Client: Which surface of the target does this nanobody cover?

Consultant: The target is a DUF1902 domain-containing protein from Nitrobacteraceae, and the binder lies across its strands, a helical face and nearby loops. These structures and outcomes come from computation, not experiment.

Client: Here is the target: MSPLVIRVDYDEEAGVWVAQSDQIPLVTEADTFEILYRKMPDLIQDVLADNGDPRAGADVPFELITQSNAKPRFRVA

And the starting binder, numbered sequentially along the chain: QVQLVETGGGLVQAGGSLRLSCAASGNISSINTMGWFRQAPGKQRELVAAILGSGKLVYADSVKGRFTISRDNTKGSVYLQMNSLKPEDTAVYYCAAFNDSLEISLKSYWGRGTQVTVSS

Computed backbone of the complex, before any changes:
């Protein structure tokens, strides 16, 4: 069974980590990445159950994917 | 317990606009995240837009720049302004409310949905 992909990004304006998925109707936020990770098992199961997904109640592998840019330190005038 | 009622759906021509409303009632003091999801026939339910407890607005890529989510704090209502509608926006639109603390997600509530049909 392929892992559910959860896209995760840090929102600097809101000061939170935001998670969402294109595979299940999931959206949430947390102060830290650790808290976000810890929220996922119960949240995923709740979303699957609420939507009648047959994966509810089974072990569901998931992965958190985040992307960022390594921005240069220099400002060039 | 929280009850959500969606209004504002209907039939509209491509390029047109609709505004969806969601009224929340019941024990809403613990609700901090609200949003809109949609489901077209034969497809899975997908996120359209949400206002998170922090105030962060989240949009699906397919609706960015066309849809705007907003909230009336005095009424406890959430709205979805849908502009430049396309036939692929045709779906049942659901309002959802979440008790989504920064440490745990406890409970979700869903409305019955309102049909939006966009004709070419």
């Amino acid at each position: 069974m392929s892992p559910l992909v959860i896209r995760v990004d840090y929102d600097e304006e809101a000061g939170v980590w935001v998670a969402q998925s294109d595979q299940i109707p999931l959206v949430t936020e947390a102060d830290t990445f650790e808290i976000l990770y810890r929220k996922m098992p119960d949240l995923i199961q709740d979303v699957l159950a609420d939507n009648g997904d047959p994966r509810a109640g089974a072990d569901v592998p998931f992965e958190l994917i985040t992307q960022s840019n390594a921005k240069p330190r220099f400002r060039v005038a | 317990q929280v009850q959500l009622v969606e209004t504002g759906g209907g039939l509209v021509q491509a390029g047109g606009s609709l505004r969806l409303s969601c009224a929340a009632s019941g024990n809403i003091s613990s609700i901090n995240t609200m949003g809109w999801f949609r489901q077209a026939p034969g497809k899975q339910r997908e996120l359209v837009a949400a206002i998170l407890g922090s105030g962060k607005l989240v949009y699906a890529d397919s609706v960015k720049g066309r849809f705007t989510i907003s909230r009336d704090n005095t009424k406890g209502s959430v709205y979805l302004q849908m502009n430049s509608l396309k036939p692929e926006d045709t779906a049942v639109y659901y309002c959802a409310a979440f008790n989504d603390s920064l440490e745990i997600s406890l409970k979700s509530y869903w409305g019955r949905g309102t049909q939006v049909t966009v004709s070419s």

The first variant has histidine in place of Lys56, in CDR2, and alanine in place of Leu106, in CDR3. Lys56 forms a salt bridge with target Asp11, while Leu106 only grazes Asp46. How does the interaction change?

Consultant: It is predicted to stay about the same, so we keep the starting design. His56 hydrogen-bonds to Asp11 and rests against Val18, perhaps making up for the salt bridge. Ala106 makes no lasting contact.

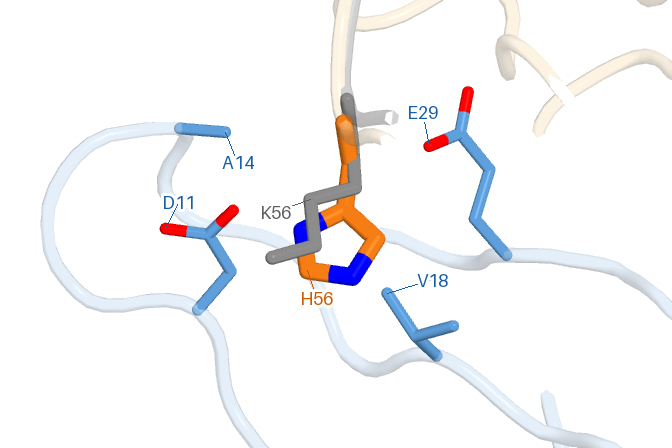
Histidine in place of Lys56 near target Asp11 and Val18, with the old side chain gray, the new one orange and target residues blue. These views use one predicted model apiece and draw its polar contacts as dashes; the text counts only contacts that most of the models share.

Client: Ser54, in CDR2, touches target Val16 and hydrogen-bonds to Glu29 through backbone and side chain. True or false: tyrosine in place of Ser54 is predicted to cost binding.

Consultant: True, the predicted loss is large. No reliable binding arrangement emerges; the ring may be too bulky here.

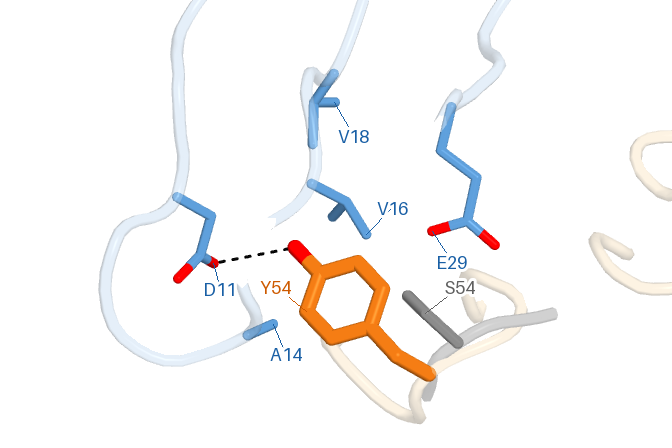
Tyrosine in place of Ser54, near target Val16 and Glu29.

Client: Leu102, in CDR3, lies against target Glu29, Ala30 and Asp31. Does valine in place of Leu102 improve, impair or maintain predicted binding?

Consultant: It likely improves it, and this becomes the best design so far. Val102 sits against target Lys39. Binder Ser101 loses its hydrogen bond to that lysine, but binder Leu106 settles onto Asp46 and Ala50 onto Val27. The shorter side chain may let CDR3 seat better on the helix.

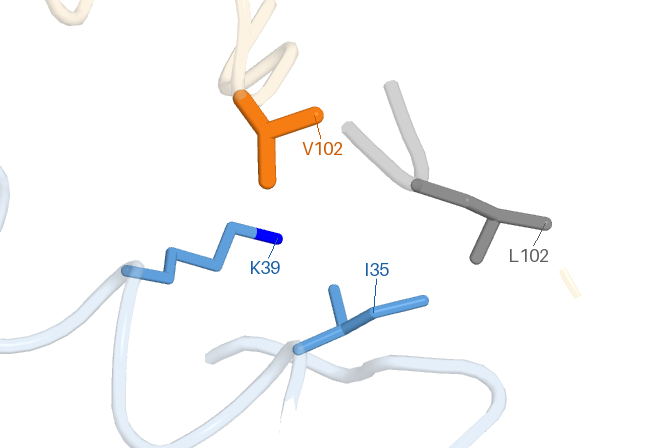
Valine in place of Leu102 near target Ile35 and Lys39, with the old binder laid onto the new pose.

Client: With arginine in place of Ser54, the partner of target Val16 and Glu29, is predicted binding weaker or stronger than in that design?

Consultant: Weaker, most likely. Arginine reaches target Ala14 and forms a salt bridge with Asp31, but serine's side-chain bond to Glu29 goes, as does binder Lys56's bridge to Asp11. The trade seems unfavorable.

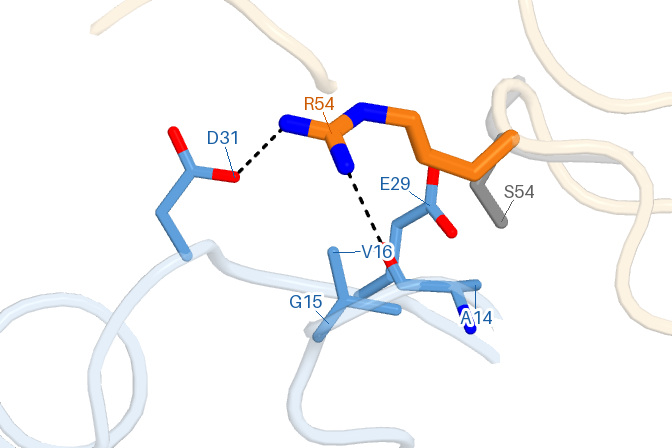
Arginine in place of Ser54, near target Ala14, Glu29 and Asp31.

Client: Ala50, in CDR2, touches target Val27. What does lysine in place of Ala50 do?

Consultant: It greatly diminishes the modelled interaction, leaving no dependable pose. A long, charged side chain probably cannot fit this nonpolar contact.

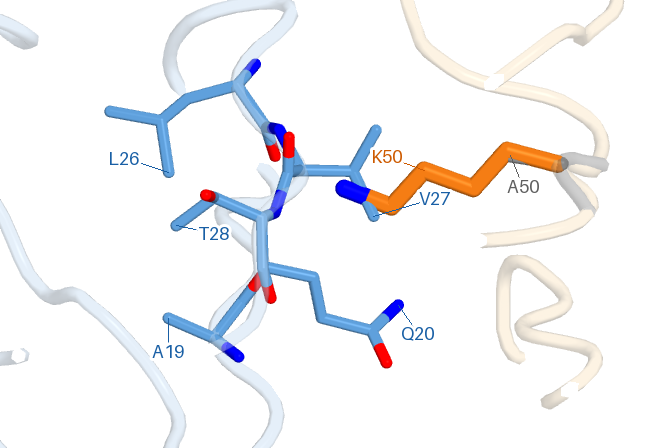
Lysine in place of Ala50 near target Val27, with the variant laid onto the earlier design's pose.

Client: Ser54 and Ser108 hydrogen-bond to target Glu29 and Asp50, respectively. Is proline in place of both expected to cost binding?

Consultant: Yes, the predicted cost is heavy, and the placement becomes uncertain. Proline lacks both a hydroxyl and a backbone NH, so either change could be responsible.

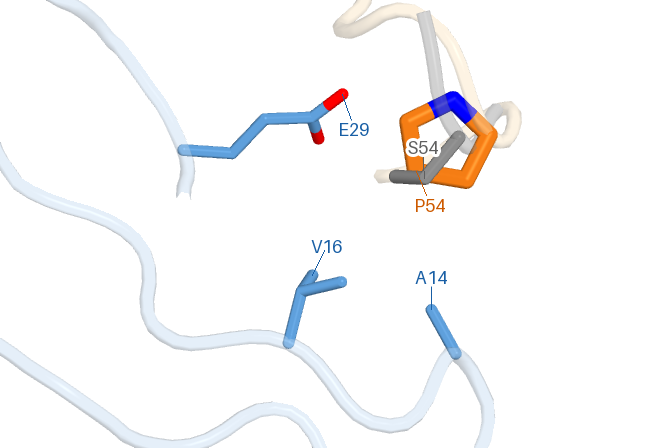
Proline in place of Ser54, near target Val16 and Glu29.

Client: Estimate the effect of glycine in place of Val102 with valine in place of Leu106. Val102 touches target Lys39; Leu106 contacts Leu43, Asp46 and Val47, with a backbone hydrogen bond to Asp46.

Consultant: The pair is predicted to impair binding. Both new residues only brush the helix, and binder Asp61 loses its salt bridge to target Arg7. Smaller side chains probably leave the helix poorly covered.

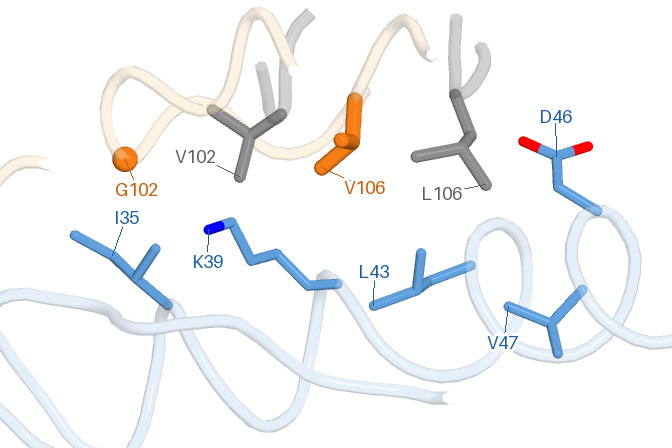
Glycine in place of Val102 and valine in place of Leu106, near target Lys39, Leu43 and Asp46.

Client: Is modelled binding weaker or stronger with isoleucine in place of Ser54, beside target Glu29, and histidine in place of Leu106, on Leu43, Asp46 and Val47?

Consultant: Much weaker, most likely, with no convincing pose. One change removes a hydroxyl and the other puts a polar ring on a largely nonpolar patch; their effects cannot be separated.

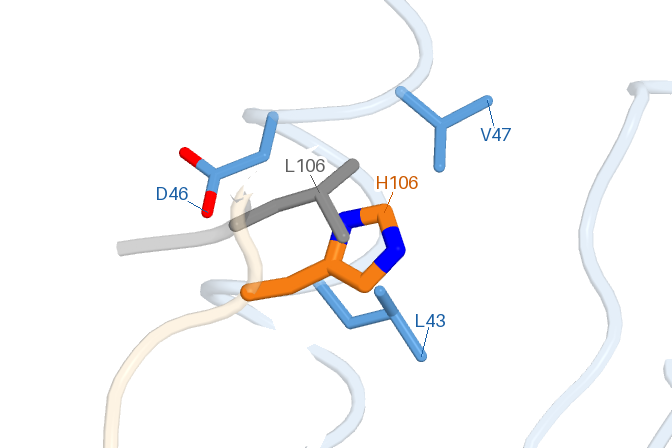
Histidine in place of Leu106, near target Leu43, Asp46 and Val47.

Client: Gly53's backbone hydrogen-bonds to target Glu29, and Asp100, in CDR3, bonds to Thr28. How do leucine in place of Gly53 and alanine in place of Asp100 alter things?

Consultant: The predicted interaction drops sharply. Leu53 keeps the backbone bond, but Ala100 loses Thr28, and the binder's links to target Arg7 and Val27 suffer. Leucine's bulk, the missing carboxylate or both could be the cause.

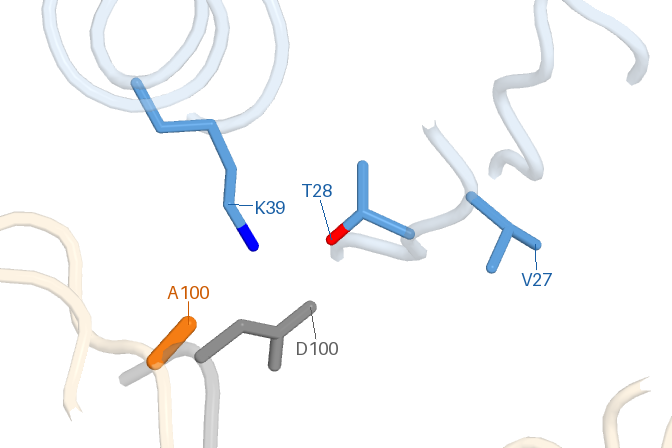
Alanine in place of Asp100, near target Thr28 and Lys39.

Client: Tyr59 makes a backbone hydrogen bond to target Gln20, and Ser105 grazes Asp46. True or false: threonine in place of both is predicted to cost binding.

Consultant: True, a large loss is expected. Thr59 no longer holds Gln20, while Thr105 still only grazes Asp46. That points tentatively to position 59, though neither change appears alone.

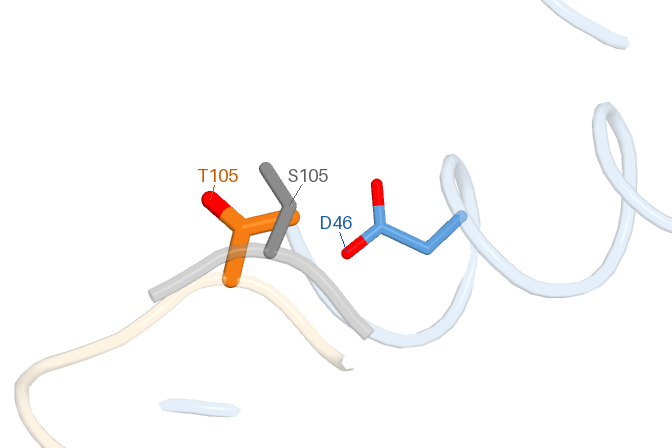
Threonine in place of Ser105, near target Asp46.

Client: What is your estimate for valine in place of Leu106 alone, at the contact with target Leu43, Asp46 and Val47?

Consultant: It is expected to impair binding severely. Val106 shifts to Asp42 and Leu43 and loses its backbone bond to Asp46, suggesting that leucine's reach matters. This change could account for the earlier loss alongside Gly102.

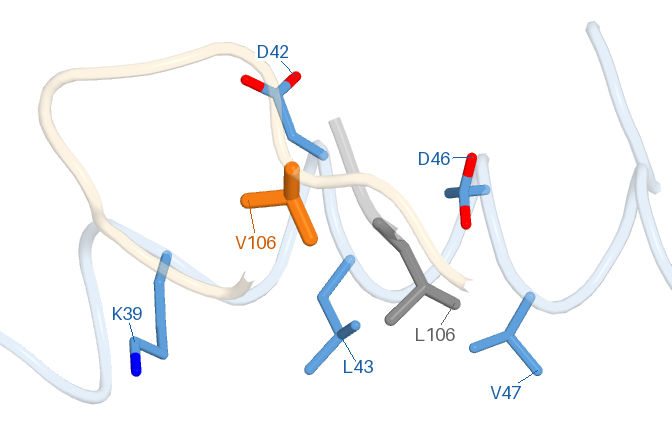
Valine in place of Leu106, near target Asp42, Leu43 and Asp46.

Client: With alanine in place of Gly53, whose backbone bonds to target Glu29, is predicted binding weaker or stronger?

Consultant: Stronger, most likely, so it joins Val102 in the best design so far. The contacts stay the same and do not explain the gain. A methyl group might steady the loop where leucine could crowd it.

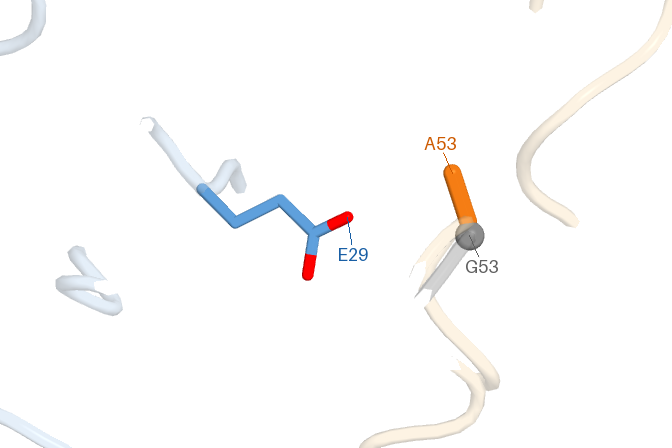
Alanine in place of Gly53, near target Glu29.

Client: Lys56 pairs with target Asp11, and Ile104, in CDR3, has no stable contact. What follows from proline in place of Lys56 and serine in place of Ile104?

Consultant: The computed interaction is enhanced, and both changes carry forward. Pro56 gives up the salt bridge but nestles against Asp11, Ala14, Val16 and Val18; Ser104 makes no lasting contact. The ring plausibly suits that mostly nonpolar patch, although serine may contribute.

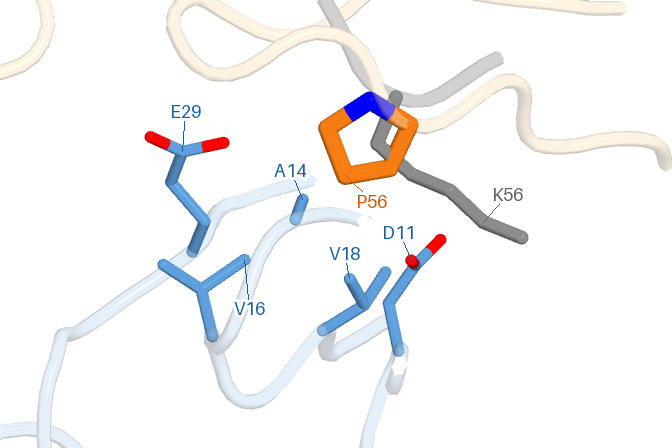
Proline in place of Lys56, near target Asp11, Ala14, Val16 and Val18.

Client: Leu106 now rests on target Leu43 and Asp46. Is phenylalanine in place of Leu106 expected to cost binding?

Consultant: Yes, a great deal in the prediction. The ring adds Val47 but loses the backbone bond to Asp46, and binder framework residues Gln44 and Arg45 lose their bonds to Asp53 and Asn51. Its bulk may push the binder out of position.

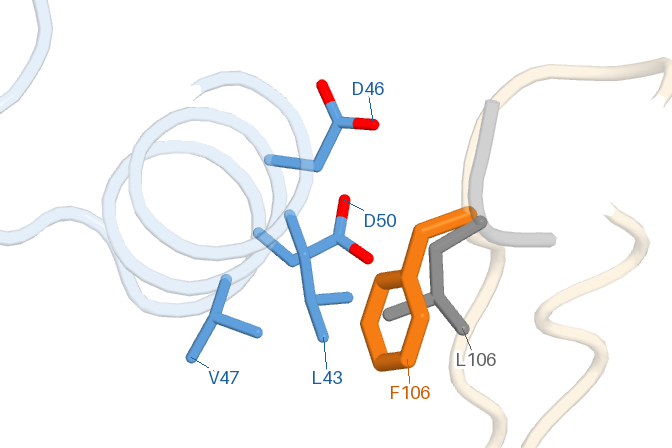
Phenylalanine in place of Leu106, near target Leu43, Asp46 and Val47.

Client: Does asparagine in place of Pro56, on target Asp11, Ala14, Val16 and Val18, improve, impair or maintain modelled binding?

Consultant: It likely impairs it greatly. Asn56 hydrogen-bonds to Asp11 but leaves the other residues, which suggests that covering the nonpolar patch is worth more than that bond.

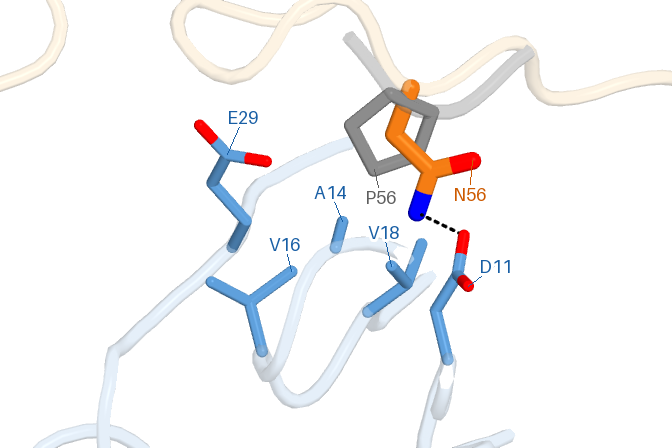
Asparagine in place of Pro56, near target Asp11, Val16 and Val18.

Client: Leu52, in CDR2, spans target Val18, Val27, Thr28 and Glu29. Is computed binding weaker or stronger with valine in place of Leu52?

Consultant: Probably weaker. Val52 touches only Glu29, apparently too short to reach across the strands.

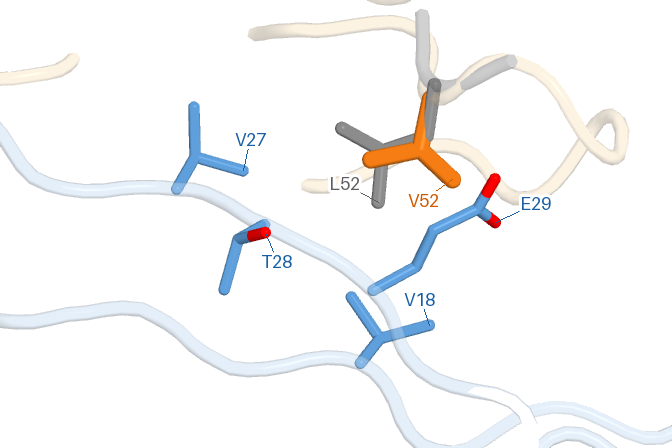
Valine in place of Leu52, near target Val18, Val27, Thr28 and Glu29.

Client: Val58, also in CDR2, touches target Gln20 and Val27. How does threonine in place of Val58 affect the interaction?

Consultant: It is predicted to diminish it. Thr58 hydrogen-bonds to Gln20 but leaves Val27. With the two side chains so alike in shape, nonpolar character seems to matter.

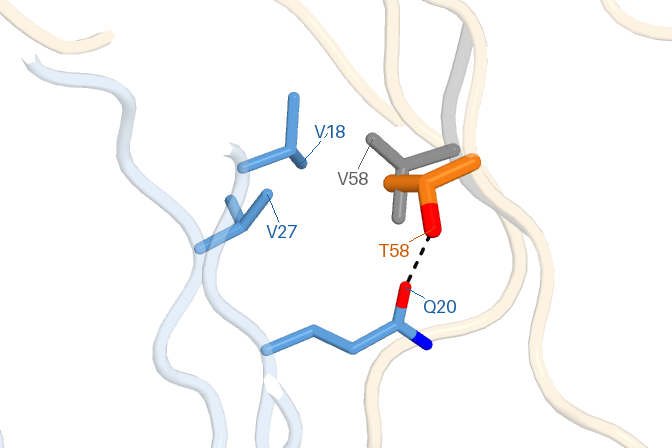
Threonine in place of Val58, near target Gln20 and Val27.

Client: Which design is best overall?

Consultant: The one with Ala53, Pro56, Val102 and Ser104, predicted to bind far better than the start: QVQLVETGGGLVQAGGSLRLSCAASGNISSINTMGWFRQAPGKQRELVAAILASGPLVYADSVKGRFTISRDNTKGSVYLQMNSLKPEDTAVYYCAAFNDSVESSLKSYWGRGTQVTVSS

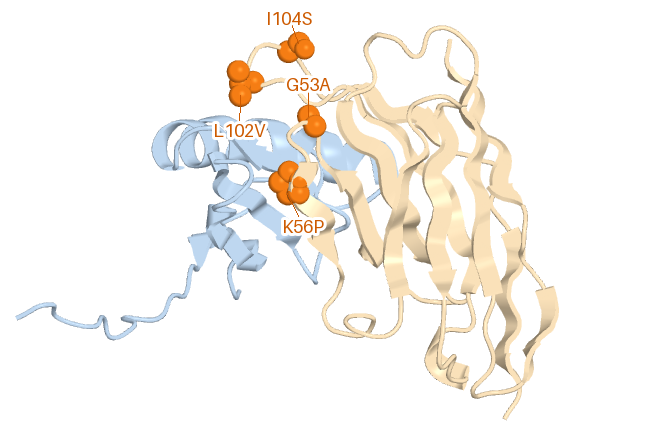
The final complex, with the target pale blue, the binder pale orange and the side chains that differ from the start as orange spheres.

Client: What does this target want from a binder?

Consultant: On the target's strands, the predictions favor nonpolar cover of Val16, Val18 and Val27 by binder Ala50, Leu52, Pro56 and Val58. Beside target Glu29, they favor small residues: alanine at 53 and a hydrogen-bonding serine at 54. On the helix, they favor valine at 102 against Ile35 and Lys39, and leucine at 106 against Leu43 and Asp46. Binder Tyr59 and Asp100 look worth keeping, though that evidence comes only from paired changes.

They disfavor lysine at 50, bulk at 54, shortening Leu52, and either valine or phenylalanine at 106. At 56 and 58, they argue against giving up nonpolar contact to gain a hydrogen bond.